User: The target is a HicB family protein from Actinomycetes.

Target sequence: MSMNTSVIVNHYSYRVQWSAEDGEYVGTCAELPGLSWLDESPAKTLNGIQKVAGEAVADMEANGGKIPEPYGPLFV

Starting antibody Fv, numbered sequentially along its heavy (H:) and light (L:) chains: VH: QVQLVQSGAEVKKPGASVKVSCKASGYLSKFDYMHWVRQAPGQGLEWMGYIIIYNGRTKYNEKFRGKATMTSDTSASTAYMELSSLRSDDTAVYYCARSRVDQLAFDYWGQGTTVTVSS VL: DIVMTQSPSTLSASVGDRVTITCKASQDVYNYLAWYQQKPGKAPKLLISDANNLESGVPSRFSGSGSGTEFTLTISSLQPDDFATYFCQQVYSTPYTFGQGTKLEIK

Reply: All structures and binding effects here are computed, and only experiments could confirm them.

User: H:Val101 rests against target Leu32, Gly34 and Leu35, with a backbone hydrogen bond to Gly34, while H:Leu104 meets target Pro33. Does H:Val101→Tyr/H:Leu104→Thr hold the target as well as before?

Reply: No, it is predicted to hold less well, and no reliable pose emerges. Bulky tyrosine may crowd this target loop, or threonine may cover the proline poorly. The starting design remains the current lead.

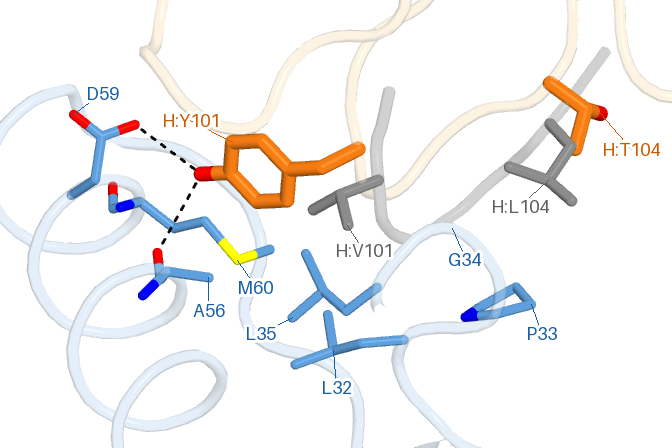
H:Val101→Tyr/H:Leu104→Thr beside target Leu32 through Leu35, with old side chains gray, new ones orange and target residues blue. Dashes in these pictures mark polar contacts in a single prediction; some don't hold up in repeat predictions, and the text doesn't count them.

User: H:Tyr27 touches target Asn63. Is H:Tyr27→Leu/H:Leu104→Phe, which also alters the Pro33 contact, a gain or a loss?

Reply: A predicted loss, with the new contacts uncertain. Leucine lacks tyrosine's ring and hydroxyl, and phenylalanine may fit the proline badly.

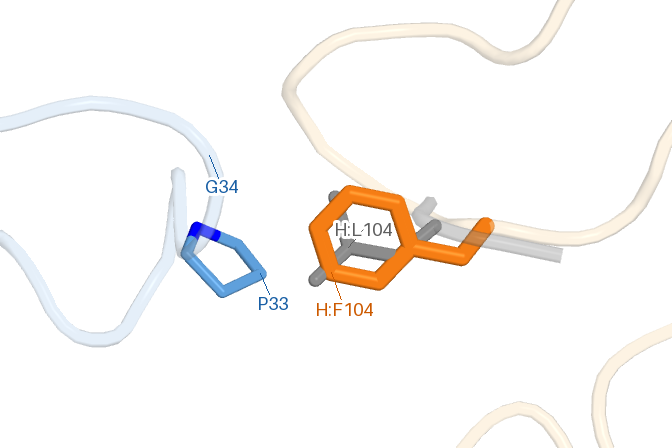
H:Leu104→Phe beside target Pro33 and Gly34.

User: At the same target loop, is H:Val101→Tyr/H:Leu104→Val deleterious to binding?

Reply: Yes, deleterious as modelled, with no dependable placement. Keeping H:104 nonpolar does not rescue the tyrosine design, although shortening the leucine could carry its own cost.

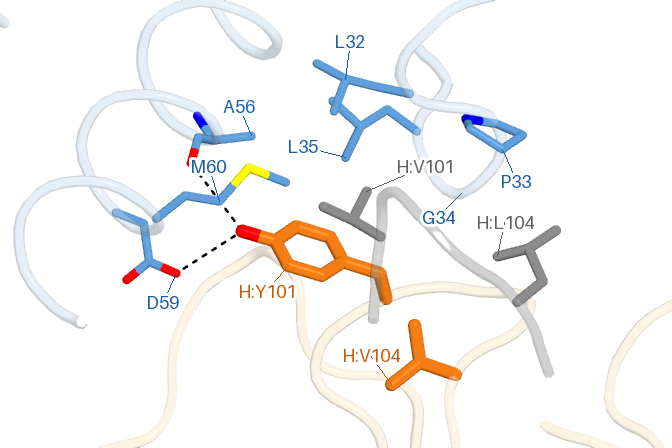
H:Val101→Tyr/H:Leu104→Val beside target Leu32 through Leu35.

User: H:Tyr54 has no steady contact, and H:Asp102 lies against target Met60 and Pro68. Describe the predicted consequence of H:Tyr54→Arg/H:Asp102→Glu.

Reply: Improvement. This becomes the current lead. H:Arg54 grazes target Ser36 and Val52, H:Glu102 keeps both partners, and H:Tyr27 gains contact with target Asp59. Glutamate's reach or arginine's charge near an acidic target may help, but their effects cannot be separated.

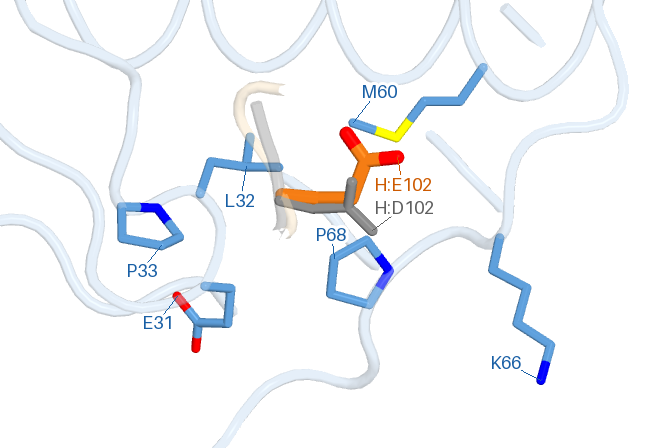
H:Asp102→Glu beside target Met60, Lys66 and Pro68.

User: H:Tyr27 hydrogen-bonds to target Asp59 and Asn63, and H:Arg100 brushes target Met60. Does H:Tyr27→Val/H:Arg100→Glu hold on as well as the current lead?

Reply: No, predicted binding is far weaker, and the pose is unresolved. Valine cannot make those side-chain hydrogen bonds, and the acidic target may repel glutamate.

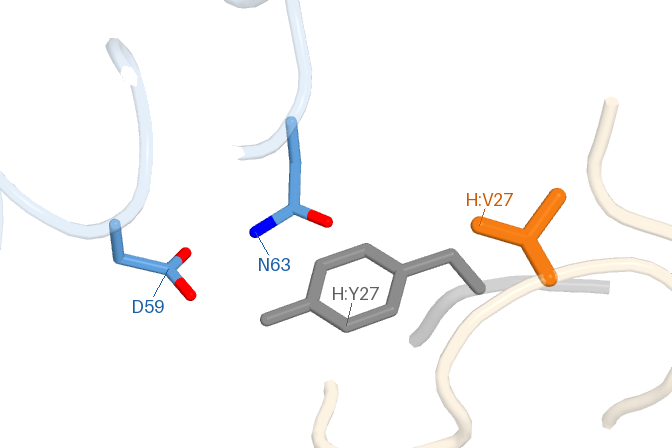
H:Tyr27→Val, laid onto the earlier pose, beside target Asp59 and Asn63.

User: H:Phe31 lies on the target helix at Val52, Glu55, Ala56 and Asp59, while H:Glu102 meets target Met60 and Pro68. Is H:Phe31→Tyr/H:Glu102→Tyr a gain or a loss?

Reply: A large computed loss, without a trustworthy pose. The added hydroxyl at H:31 may be costly to bury, or a ring may not fit at H:102.

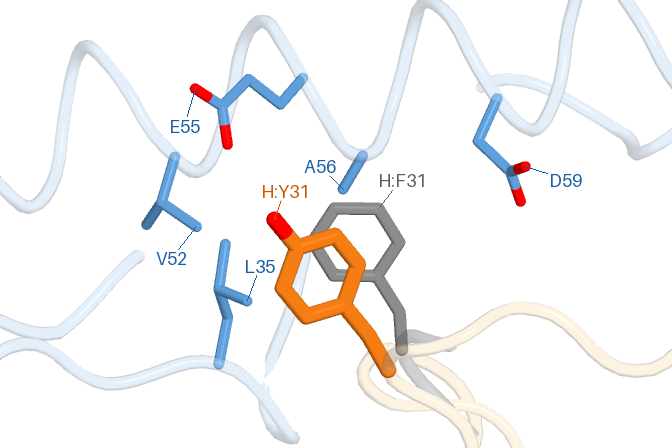
H:Phe31→Tyr, laid onto the earlier pose, beside target Val52, Glu55, Ala56 and Asp59.

User: Is H:Arg100→Ser/H:Leu104→Phe, at the CDR-H3 contacts with target Met60 and Pro33, deleterious?

Reply: Yes, severely so in the prediction, which leaves the contacts unknown. Both designs with H:Phe104 lose ground, suggesting a poor fit, though neither isolates it.

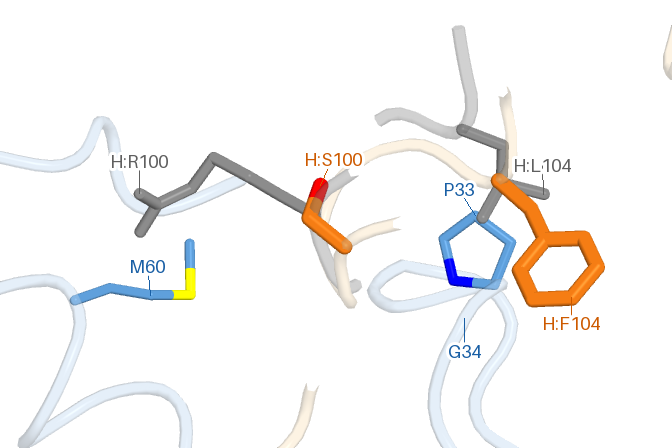
H:Arg100→Ser/H:Leu104→Phe beside target Pro33, Gly34 and Met60.

User: H:Tyr27→Ile/H:Phe31→Ile replaces both CDR-H1 rings on the target helix. What is the predicted consequence?

Reply: Decline. It is steep, and no convincing complex forms. Branched isoleucine probably cannot reproduce the rings' broad surfaces, and it lacks tyrosine's hydroxyl.

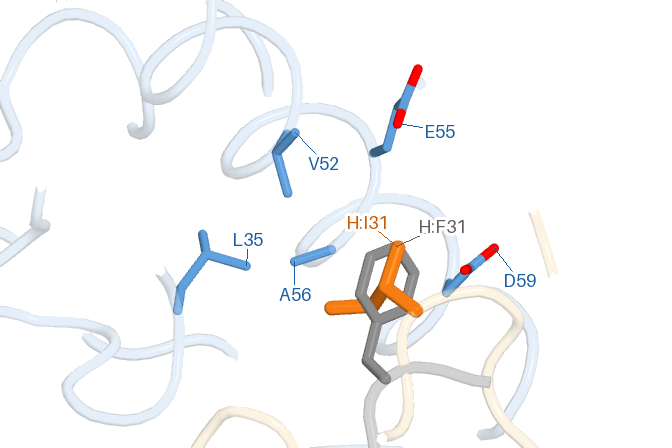
H:Phe31→Ile beside target Val52, Glu55, Ala56 and Asp59.

User: H:Val101 sits against target Gly34 and Leu35, and L:Tyr32 against target Pro33. Does H:Val101→His/L:Tyr32→Lys hold on as well?

Reply: No, it is expected to hold far less well, with its placement uncertain. Histidine may be too large or polar for valine's site, and lysine gives up a ring against proline.

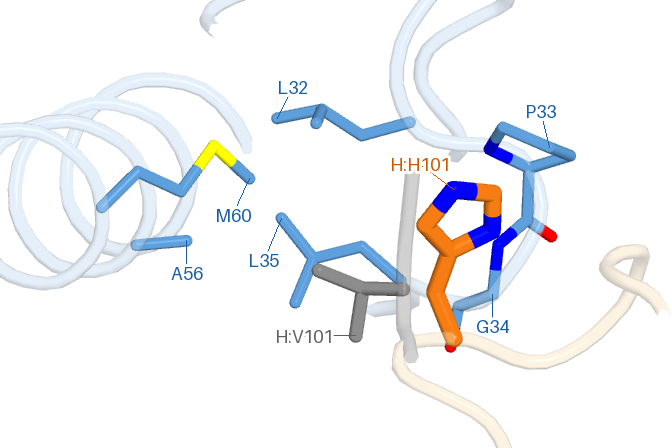
H:Val101→His, laid onto the earlier pose, beside target Leu32 through Leu35.

User: H:Ser29 hydrogen-bonds to target Asp59, which H:Phe31 also touches. Is H:Ser29→Gly/H:Phe31→Met a gain or a loss?

Reply: A large predicted loss, with no settled pose. Glycine removes the hydroxyl and may loosen CDR-H1, while flexible methionine may cover the helix less well.

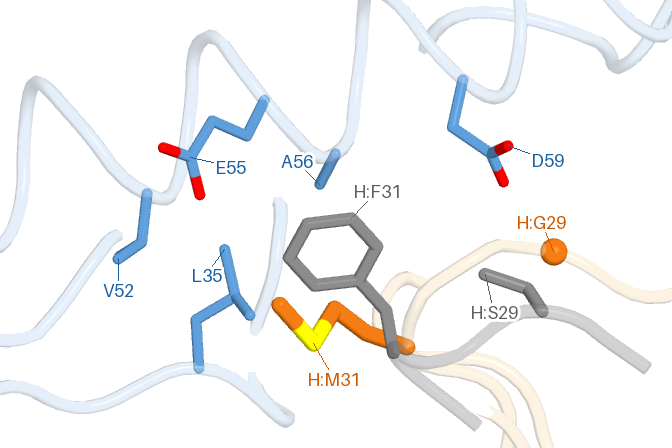
H:Ser29→Gly/H:Phe31→Met beside target Glu55, Ala56 and Asp59.

User: H:Arg54 lightly touches target Ser36 and Val52, and H:Val101 pairs with the target Gly34 backbone. Is H:Arg54→Thr/H:Val101→Leu deleterious?

Reply: Yes, strongly so as computed, and the contacts cannot be assigned. Even leucine may be the wrong shape for valine's site, though losing the arginine could also explain it.

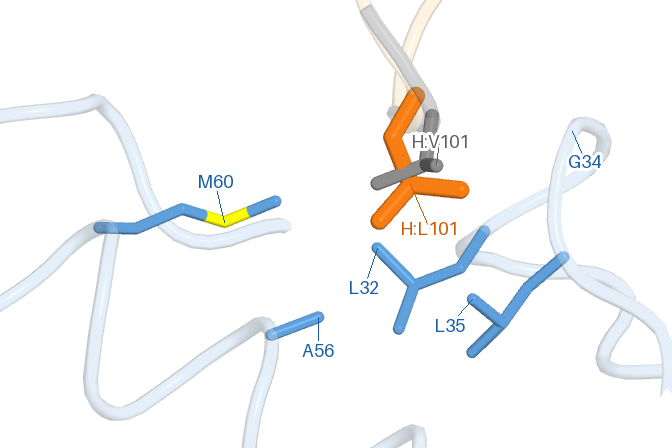
H:Val101→Leu beside target Leu32, Gly34 and Leu35.

User: H:Tyr33 touches target Gly34 and hydrogen-bonds to its backbone, while H:Ile52 has no steady partner. Give the predicted consequence of H:Tyr33→Asp/H:Ile52→Glu.

Reply: Improvement. Both replacements join the current lead. H:Asp33 only grazes target Gly34, and H:Glu52 target Ser36. H:Val101 regains target Leu32, but H:Tyr27 and L:Tyr32 lose their packing against target Asp59 and Pro33, respectively. These contacts do not readily explain the gain.

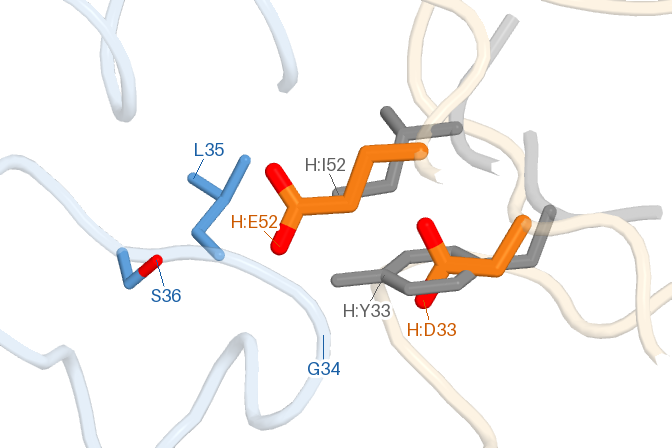
H:Tyr33→Asp/H:Ile52→Glu beside target Gly34, Leu35 and Ser36.

User: H:Phe31 now covers target Leu35, Glu55, Ala56 and Asp59, with H:Glu52 near target Ser36. Does H:Phe31→Arg/H:Glu52→Thr hold on as well?

Reply: No, modelled binding is far poorer, with no credible pose. Despite the nearby acids, H:31 may need a nonpolar ring for target Leu35 and Ala56. Threonine may also fall short of Ser36.

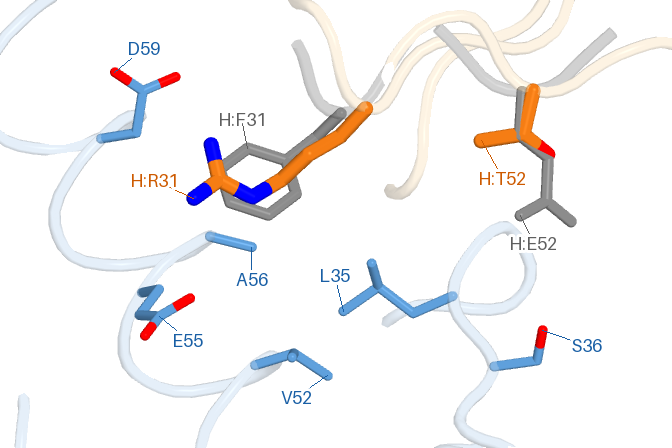
H:Phe31→Arg/H:Glu52→Thr beside target Leu35, Ser36, Glu55 and Asp59.

User: H:Asp33 skims target Gly34, and H:Gln103 makes no lasting contact. Is H:Asp33→Val/H:Gln103→Asn a gain or a loss?

Reply: A predicted gain, making this the current lead. H:Val33 settles against target Gly34, while H:Asn103 has no steady partner. H:Glu52 now presses against target Leu35 and Ser36 and hydrogen-bonds to the Ser36 backbone, though H:Lys59 loses its salt bridge to target Glu21. A compact, uncharged H:33 may let the target loop sit closer, but asparagine could contribute indirectly.

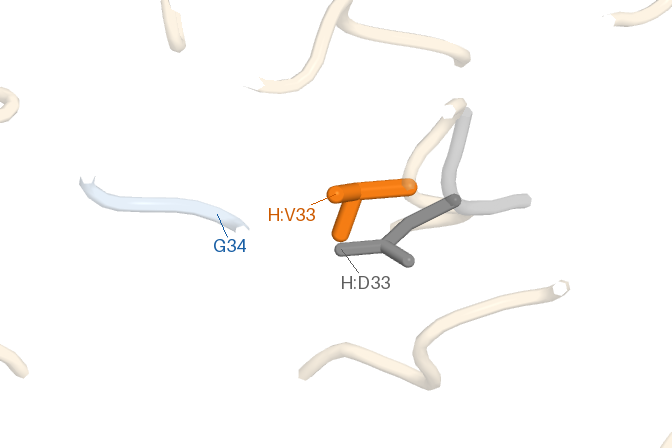
H:Asp33→Val beside target Gly34.

User: H:Met34 has no steady contact, whereas H:Glu52 bonds to both backbone and side chain of target Ser36. Is H:Met34→Ile/H:Glu52→Asp deleterious?

Reply: Yes, the predicted penalty is large. H:Asp52 merely brushes target Gly34 and Ser36, and H:Asn55 loses its Ser36 hydrogen bonds, although the H:Lys59 salt bridge returns. Aspartate is probably too short to sustain this network. H:Ile34 makes no steady contact but might shift its loop.

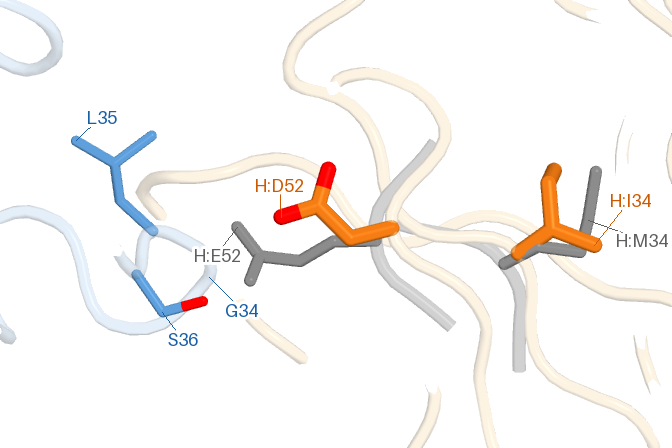
H:Met34→Ile/H:Glu52→Asp beside target Gly34, Leu35 and Ser36.

User: H:Tyr27 still bonds to target Asp59 and Asn63, and H:Glu102 meets target Met60 and Pro68. What is predicted for H:Tyr27→Met/H:Glu102→Tyr?

Reply: Decline. The drop is large and the pose unreliable. Methionine lacks the hydroxyl, and tyrosine may again be too bulky at H:102.

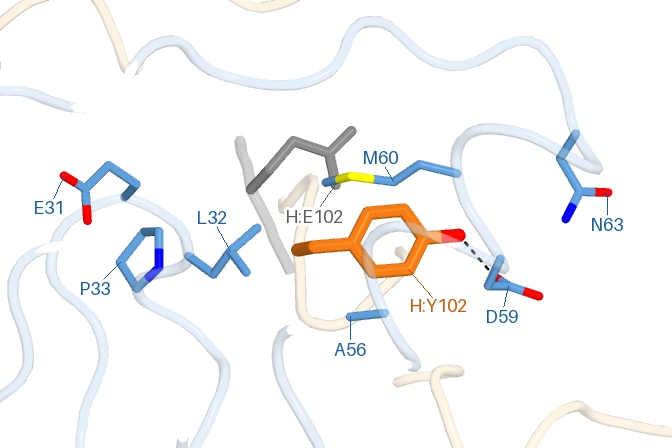
H:Glu102→Tyr beside target Leu32, Pro33 and Met60.

User: Which design is best overall?

Reply: The one carrying H:Tyr33→Val/H:Ile52→Glu/H:Tyr54→Arg/H:Asp102→Glu/H:Gln103→Asn. It is predicted to bind far better than the start, with a confidently modelled interface.

Its sequence: VH: QVQLVQSGAEVKKPGASVKVSCKASGYLSKFDVMHWVRQAPGQGLEWMGYIEIRNGRTKYNEKFRGKATMTSDTSASTAYMELSSLRSDDTAVYYCARSRVENLAFDYWGQGTTVTVSS VL: DIVMTQSPSTLSASVGDRVTITCKASQDVYNYLAWYQQKPGKAPKLLISDANNLESGVPSRFSGSGSGTEFTLTISSLQPDDFATYFCQQVYSTPYTFGQGTKLEIK

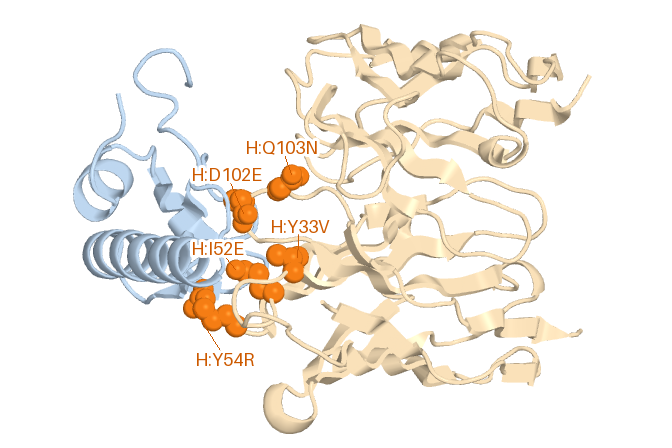
The whole final complex, with the target pale blue, the binder pale orange and side chains that differ from the start as orange spheres.

User: What does this target want from a binder?

Reply: Along the target helix, the predictions favor a nonpolar ring at H:Phe31 and hydroxyls at H:Tyr27 and H:Ser29 for target Asp59, with the tyrosine also reaching Asn63. Against target Leu32 through Leu35, they favor aliphatic H:Val33, H:Val101 and H:Leu104, with H:Glu102 on target Met60 and Pro68.

At target Ser36, they favor hydrogen bonds from H:Glu52, H:Arg54 and H:Asn55. The final model also has salt bridges from H:Arg57 and H:Arg65 to target Asp22 and Glu21, respectively, and a hydrogen bond from L:Tyr32 to target Tyr71.

Because replacements come in pairs, each preference is an inference. The predictions argue against removing the rings at H:27 and H:31, enlarging H:101, placing aromatics at H:102 or H:104, replacing H:Arg100 and shortening H:Glu52.